User: Which surface of the target does this minibinder cover? The target is a TonB C-terminal domain-containing protein from Polaribacter.

Target sequence: MIIDEVPVYPGCKGSKQDLKNCFSQGIQRLFIENFDSDLPNQLLLKEGKYRVFIGFKITASGDVVNVVVRAPHPKLKEEVKRVMNLSPKMIAGKVKGENVAVKYSIPFTILVEETKSQKKARRKKERMDKKTKTNLLIYYFHLLLGFHVSTYFFFFINYIFYHFV

Starting binder: MSEREYYEFISEEDITDKDGKVAAKQYTVGLKNPKGEIEPWIVPIALENEDEDDEEVLERAMEVLREFRDMFEEEEEEERRRR

Computed backbone of the complex, before any changes:
């Protein structure tokens, strides 16, 4: 069986290669425009890449039906399914000049970015970690000086850091 | 029945990004439905890197196909039960 024409996302034009690329871009735009971008934060998902598997059927009339989703969280599954069900009517695929139903199985990646709150917390932790290292270094110098016989050793160390750091 | 009887390989096509680089392979396979008819099934598989071996990509495509077949069958059973 040879597919003469794959399904076409509305508004796509050009060569067969252009239509295929544009179809993928159309699905991506559907998600950009409709997916609840706050949902991963509401689910407390860490930043990173999350694989989602989306299956659906484009009927001979061009309708997107039979949406199935596998996702790493049940609420992500529900949201992805909701967005896919917002799909516009497509131009049906053709075999031997006749419209045919076509199934799609798309592994899809959702990128979860660090939130402003998570970024602020990370930056605060980084400042605290740096401050702790500095305080430990100062404490170490005080321990060394606590068993030394002369104040001149302390000034010599500071002089070296001043001129050579 | 073997897995080849459920899947008839039809084509493999490149999907390019906006820069013209191959970003995915698109497989078209035929799947036998319960009526014994062969239905077209399109499976785009993103490349993990530009040098990924074609056979490795095909293996990932076949794993995805098997998983989705089960997912579609489960959904169809649920729809029949719920009406």
């Amino acid at each position: 069986m040879i597919i003469d024409e794959v399904p076409v996302y509305p508004g796509c034009k050009g060569s067969k290669q252009d239509l295929k690329n544009c179809f993928s871009q159309g699905i991506q735009r559907l998600f950009i425009e409709n997916f609840d971008s706050d949902l991963p934060n509401q689910l407390l998902l860490k930043e990173g890449k999350y694989r989602v598997f989306i299956g659906f059927k484009i009927t001979a009339s061009g309708d997107v039906v039979n949406v199935v989703v596998r996702a790493p969280h049940p609420k992500l599954k529900e949201e992805v399914k909701r967005v896919m069900n917002l799909s516009p009517k497509m131009i049906a695929g053709k075999v031997k000049g006749e419209n045919v139903a076509v199934k799609y199985s798309i592994p899809f990646t959702i990128l979860v970015e660090e939130t402003k709150s998570q970024k602020k917390a990370r930056r605060k932790k980084e400042r605290m970690d740096k401050k702790t290292k500095t305080n430990l270094l100062i404490y170490y110098f005080h321990l060394l000086l606590g068993f030394h016989v002369s104040t001149y050793f302390f000034f010599f160390i500071n002089y070296i850091f001043y001129h050579f750091v | 029945m073997s897995e080849r009887e459920y899947y008839e390989f039809i084509s493999e096509e490149d999907i390019t990004d906006k820069d013209g680089k191959v970003a995915a392979k698109q497989y078209t396979v035929g799947l036998k439905n319960p009526k014994g008819e062969i239905e077209p099934w399109i499976v785009p598989i993103a490349l993990e890197n530009e040098d990924e071996d074609d056979e490795e990509v095909l293996e990932r495509a076949m794993e995805v196909l098997r998983e989705f077949r089960d997912m579609f069958e489960e959904e169809e059973e649920e729809e029949r039960r719920r009406r």

Advisor: It covers an exposed strand edge and the adjoining sheet face. The binder's third strand pairs with that edge, its helix lies across the sheet, and its first strand reaches a target helix. Each effect described, like each structure, comes from a computed prediction of the interface rather than a measurement. Mutated residues are always the binder's, and the partners they touch are the target's.

User: What about leucine in place of Asp14, tyrosine in place of Glu67 and leucine in place of Phe72?

Advisor: Asp14's backbone hydrogen-bonds to Gln17, Glu67 forms a salt bridge with Arg70, and Phe72 rests against Gly55, Phe56, Val68 and Lys103. The candidate ranks worse than the start. Both polar links disappear and Leu72 reaches only target Val68, so thinner coverage of the sheet may contribute.

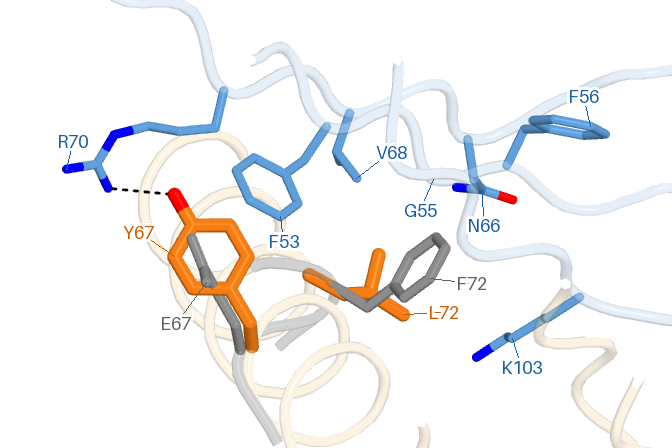
Leucine at 72 and tyrosine at 67 (orange, old side chains gray) near target Phe56, Val68 and Arg70 (blue). Here and below, any dashes link polar atoms that lie close in one sampled model; the text goes by what most predictions agree on, which may be fewer bonds.

User: And alanine in place of Gly30, glycine in place of Glu39, leucine in place of Phe68 and tyrosine in place of Met71?

Advisor: Gly30 has no stable partner, and Glu39 grazes Lys103. On the helix, Phe68 covers Phe53, Ile54, Gly55 and Ser105, while Met71 meets target Val68, Val69 and Arg70. The predicted effect is strongly negative. No reliable placement emerges, so contacts cannot explain why.

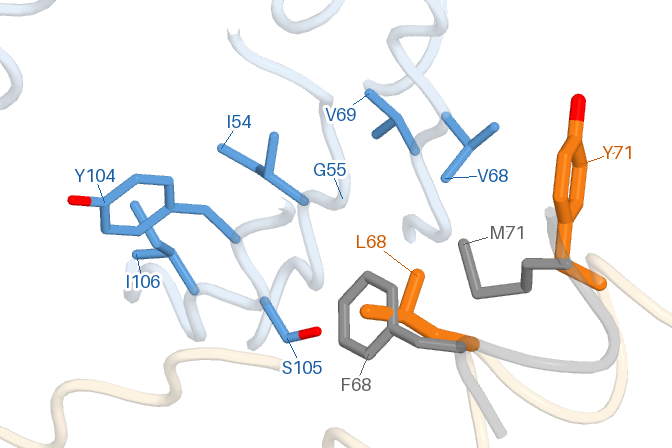
Leucine at 68 and tyrosine at 71, with target Gly55, Val68 and Ser105.

User: How about glutamine in place of Asp14, lysine in place of Ile42, histidine in place of Phe72 and asparagine in place of Glu79?

Advisor: Ile42, on the pairing strand, nestles against Val6, Val102 and Tyr104. Asp14 bonds to Gln17, Phe72 covers the sheet, and Glu79 brushes Asn66. The modelled interface deteriorates. The binder shifts, His72 has no lasting contact, and Lys42 loses both valines, suggesting that these two sites prefer nonpolar side chains.

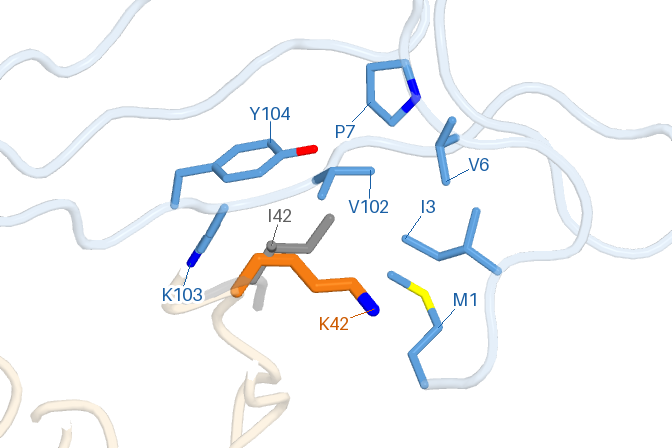
Lysine in place of Ile42, with target Ile3, Val102 and Tyr104.

User: Asparagine in place of Ile42, with glutamine in place of Glu67?

Advisor: Besides its nonpolar packing, Ile42 pairs with the backbone of Lys103 and Ser105, while Glu67 bridges to Arg70. This ranks far worse, and the binder cannot be placed with confidence. A polar amide in that greasy site may unsettle the pairing, though neither mutation is isolated.

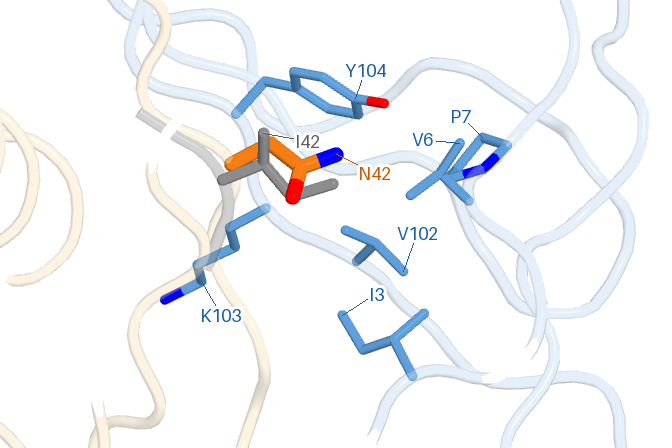
Asparagine in place of Ile42, laid onto the earlier pose beside target Val6, Val102 and Tyr104.

User: What of lysine in place of Thr28, tyrosine in place of Pro40 and valine in place of Ile42?

Advisor: Thr28, on the second strand, touches Ile3. Pro40 meets Met1, Ile3 and Val102, and Ile42 meets Val6, Val102 and Tyr104. The modelled interface improves, making this the running best. Lys28 bonds to Ile3's backbone and reaches Val6, Tyr40 extends to Val95 and Val100, and Val42 preserves the pairing. Wider nonpolar coverage plausibly helps.

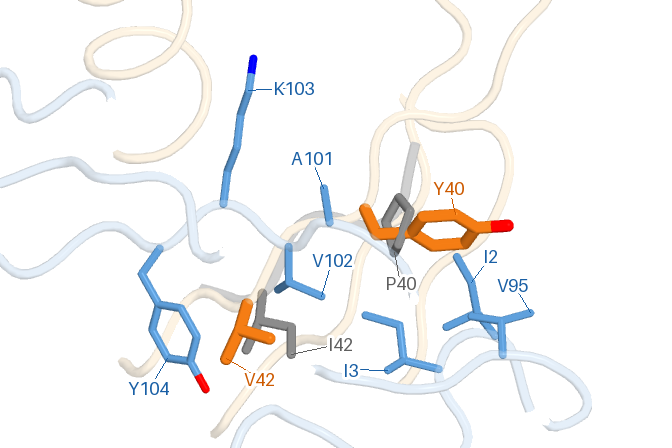
Valine at 42 and tyrosine at 40 near target Ile3, Val95 and Tyr104, with the old binder laid onto the new pose.

User: Lysine in place of Thr16, tyrosine in place of Trp41, leucine in place of Phe68 and glutamate in place of Met71?

Advisor: Thr16's backbone bonds to Gln17, Trp41 leans on Lys103, and Phe68 and Met71 cover the sheet around Phe53. Predicted binding is much weaker than for the running best. Leu68 loses Ile54 and Gly55, Glu71 keeps only target Val68, and binder Glu75 loses its bridge to Lys81. The helix probably sits less well.

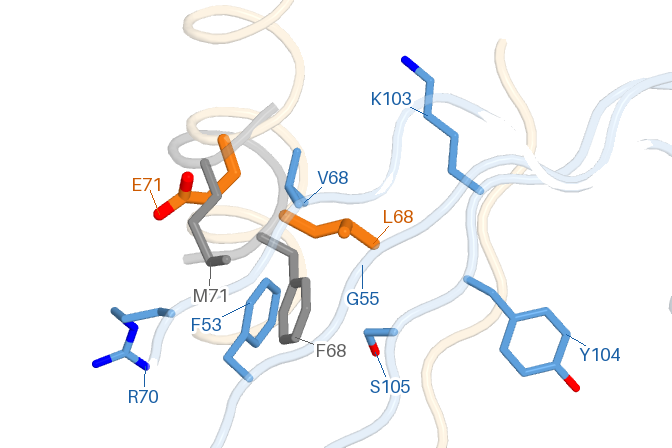
Leucine at 68 and glutamate at 71, with target Phe53, Val68 and Arg70.

User: Valine in place of Ile15, tryptophan in place of Tyr40, proline in place of Glu67 and tyrosine in place of Phe68?

Advisor: Ile15 skims the target helix, Tyr40 covers Ile3, Val95 and Val100, Glu67 pairs with Arg70, and Phe68 lies over Gly55. The modelled interface deteriorates sharply. Trp40 adds contacts, but the binder shifts and Pro67 loses Arg70. Proline lacks a backbone hydrogen-bond donor and may distort the helix.

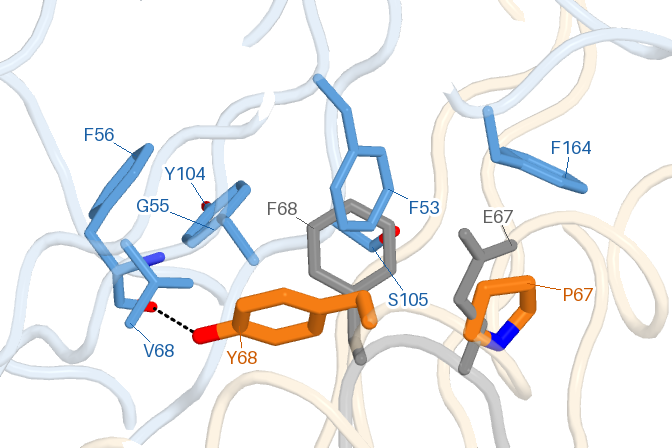
Tyrosine at 68 and proline at 67, with target Phe53, Gly55 and Ser105.

User: How do threonine in place of Ile15, glutamine in place of Tyr40 and glutamine in place of Ala46 fare?

Advisor: Ile15 skims the target helix, Tyr40 covers its nonpolar patch, and Ala46 has no regular partner. The candidate ranks far worse. Gln40 trades Val95 and Val100 for bonds to the backbone of Met1 and Ile3, and Gln46 bonds to His163's backbone. These contacts do not readily explain so large a drop.

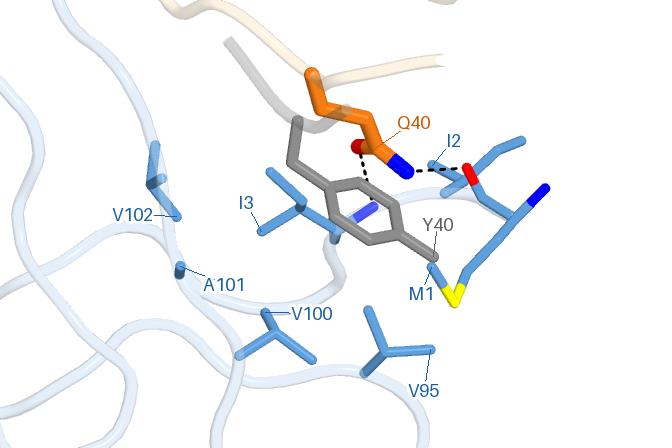
Glutamine in place of Tyr40, with target Met1, Ile3, Val95 and Val100.

User: Threonine in place of Val64, with valine in place of Phe68?

Advisor: Val64 touches Pro107, and Phe68 spans Phe53, Ile54, Gly55 and Ser105. The predicted effect is positive, and both mutations carry forward. Binder Val68 keeps Gly55 and Ser105, while Thr64 adds Phe53 and bonds to Ser105 through its backbone. Binder Trp41 and Val43 also reach Ser105, so the pair may let helix and strand settle closer around it.

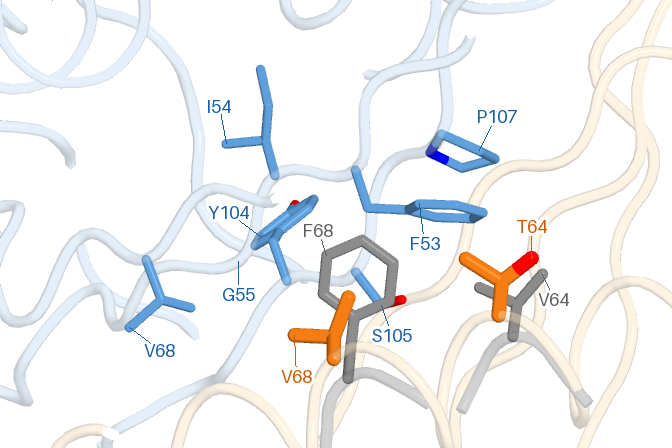
Valine at 68 and threonine at 64, with target Phe53, Ser105 and Pro107.

User: Leucine in place of Val29, aspartate in place of Glu48 and asparagine in place of Phe72?

Advisor: Val29 grazes Ile3, loop residue Glu48 has no stable partner, and Phe72 spans Gly55, Phe56, Asn66, Val68 and Lys103. This is predicted to bind much more weakly. The binder shifts and Asn72 retains only target Val68, making the missing ring the likeliest cause.

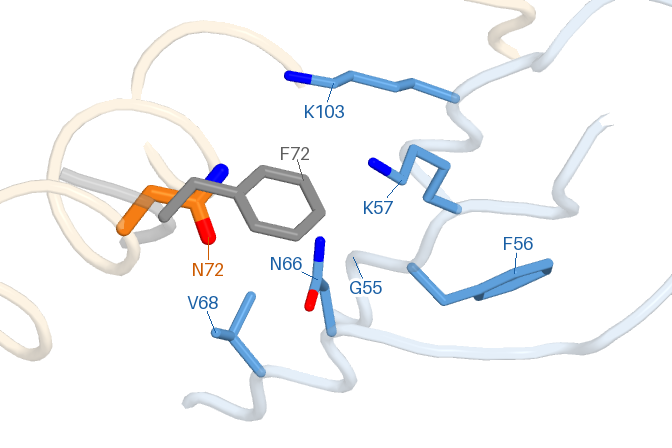
Asparagine in place of Phe72, with target Phe56, Val68 and Lys103.

User: What about glutamate in place of Trp41 and histidine in place of Val43?

Advisor: Both old residues touch Ser105, and Trp41 also lies along Lys103. The predicted effect is negative. His43 hydrogen-bonds to Ser105, but binder Thr64 loses its bond there, and Glu41 hardly reaches Lys103. A ring against that lysine may be worth more than an opposite charge.

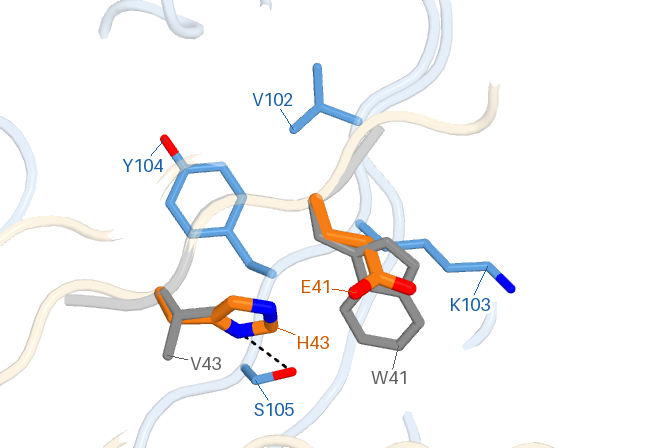
Glutamate at 41 and histidine at 43, with target Lys103 and Ser105.

User: Lysine in place of both Tyr40 and Ala46, with alanine in place of Leu65?

Advisor: Tyr40 covers Ile3, Val95 and Val100, Ala46 brushes Asn158 and Tyr159, and Leu65's backbone bonds to Ser105. The ranking is about level, so the running best stays. Lys40 moves to Met1, while binder Ile15 gains Asn21 and Thr64 gains Ile106. Those gains may offset the losses, and the tyrosine appears dispensable here.

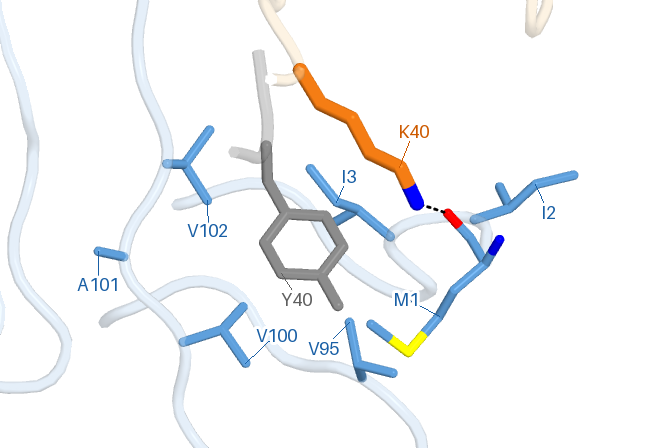
Lysine in place of Tyr40, with target Met1, Ile3 and Val95.

User: Glutamate in place of Phe9, phenylalanine in place of Ile10, isoleucine in place of Glu67 and glutamate in place of Met71?

Advisor: Phe9 touches Ile2 and Ile3, while Ile10 has no regular partner. Glu67 bridges to Arg70, and Met71 meets target Phe53, Val68, Val69 and Arg70. This candidate ranks better and becomes the running best. Glu71 takes over the salt bridge, Ile67 lies against Phe53 and Arg70, Glu9 keeps Ile2, and Phe10 grazes it. Moving the charge along the helix may give Phe53 a better nonpolar neighbor while keeping Arg70 paired, though no mutation is isolated.

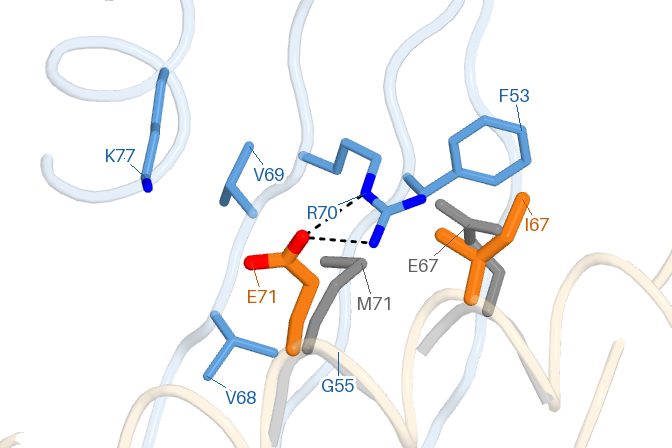
Glutamate at 71 and isoleucine at 67, with target Phe53, Val68 and Arg70.

User: And phenylalanine in place of both Ala24 and Leu47?

Advisor: Neither old residue touches the target consistently. Predicted binding is essentially unchanged, and neither mutation is kept. Phe24 reaches Asn21 as binder Ile15 loses it, perhaps an even trade, and Phe47 finds no partner.

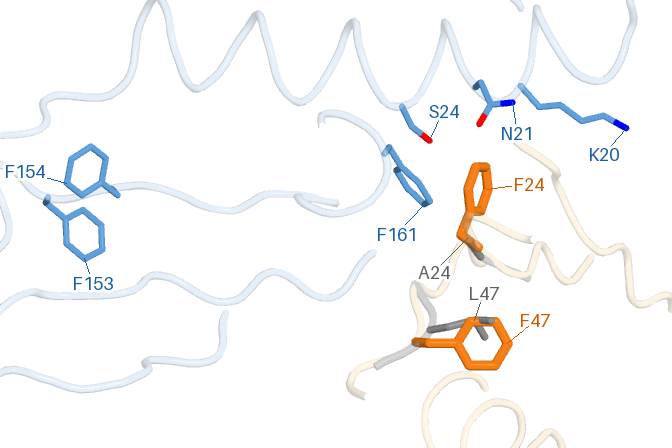
Phenylalanines at 24 and 47, with target Lys20, Asn21 and Phe154.

User: Lysine in place of Thr16, tyrosine in place of Trp41 and isoleucine in place of Val43?

Advisor: Thr16 bonds to Gln17 and Asn21, Trp41 runs along Lys103 to Ser105, and Val43 touches Ser105. The predicted effect is roughly neutral, leaving the running best in place. Lys16 keeps the backbone bonds, Tyr41 keeps Lys103, and Ile43 keeps Ser105, which apparently suffices despite some lost hydrogen bonds.

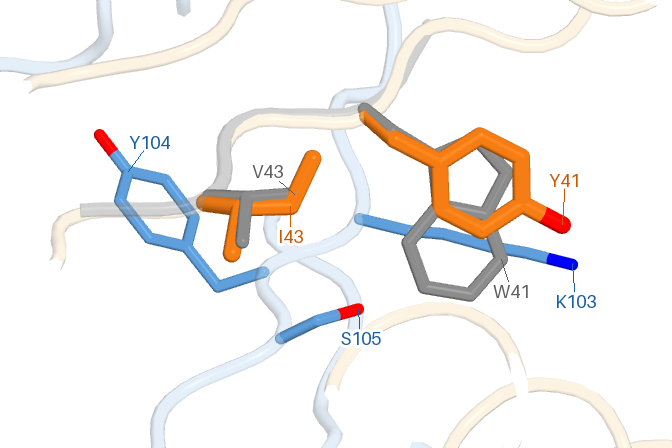
Tyrosine at 41 and isoleucine at 43, with target Lys103, Tyr104 and Ser105.

User: Leucine in place of Phe10, isoleucine in place of Leu47 and aspartate in place of the binder's Val68?

Advisor: Phe10 grazes Ile2, Leu47 has no stable partner, and Val68 sits on Phe53, Gly55 and Ser105. The modelled interface deteriorates. Asp68 bridges to Arg70 and bonds to Ser105 but gives up Phe53 and Gly55. Burying a charge probably costs more than those links repay.

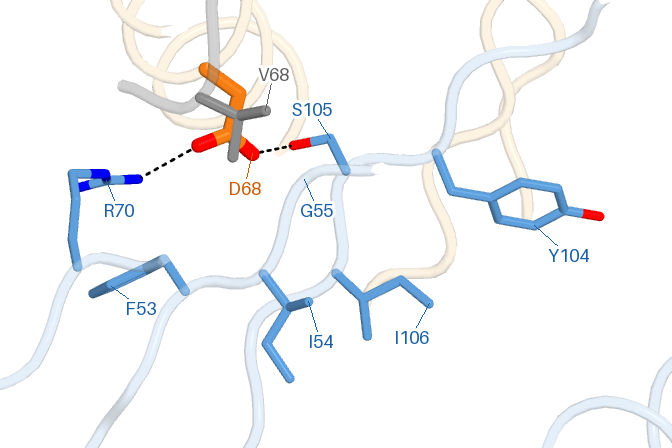
Aspartate in place of binder Val68, with target Phe53, Arg70 and Ser105.

User: Which design is best overall?

Advisor: The one carrying Glu9, Phe10, Lys28, Tyr40, Val42, Thr64, Ile67, Val68 and Glu71. It ranks far better than the start, with a confidently predicted interface.

Final binder: MSEREYYEEFSEEDITDKDGKVAAKQYKVGLKNPKGEIEYWVVPIALENEDEDDEEVLERAMETLRIVRDEFEEEEEEERRRR

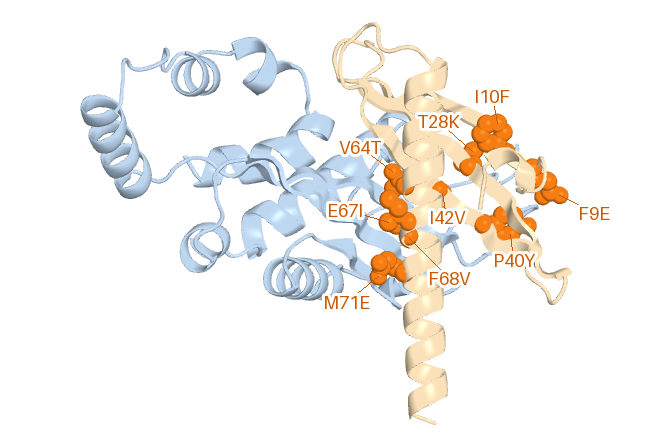
The final complex, with the target pale blue, the binder pale orange and side chains that differ from the start as orange spheres.

User: What does this target want from a binder?

Advisor: The predictions favor a strand whose positions 40 and 42 pair with the backbone of target Lys103 and Ser105, with a branched nonpolar residue at 42 and an aromatic one at 41. Binder Lys28 and Tyr40 cover the region around target Ile3, though the tyrosine is replaceable in one combination.

On the binder's helix, they favor phenylalanine at 72, compact threonine and valine together at 64 and 68, and isoleucine at 67 alongside glutamate at 71, facing target Phe53 and Arg70.

They disfavor candidates with polar residues at 42 or 72, glutamate at 41, proline at 67, leucine at 72, or leucine, tyrosine or aspartate at 68. Because the mutations come in groups, each single-position preference remains an inference.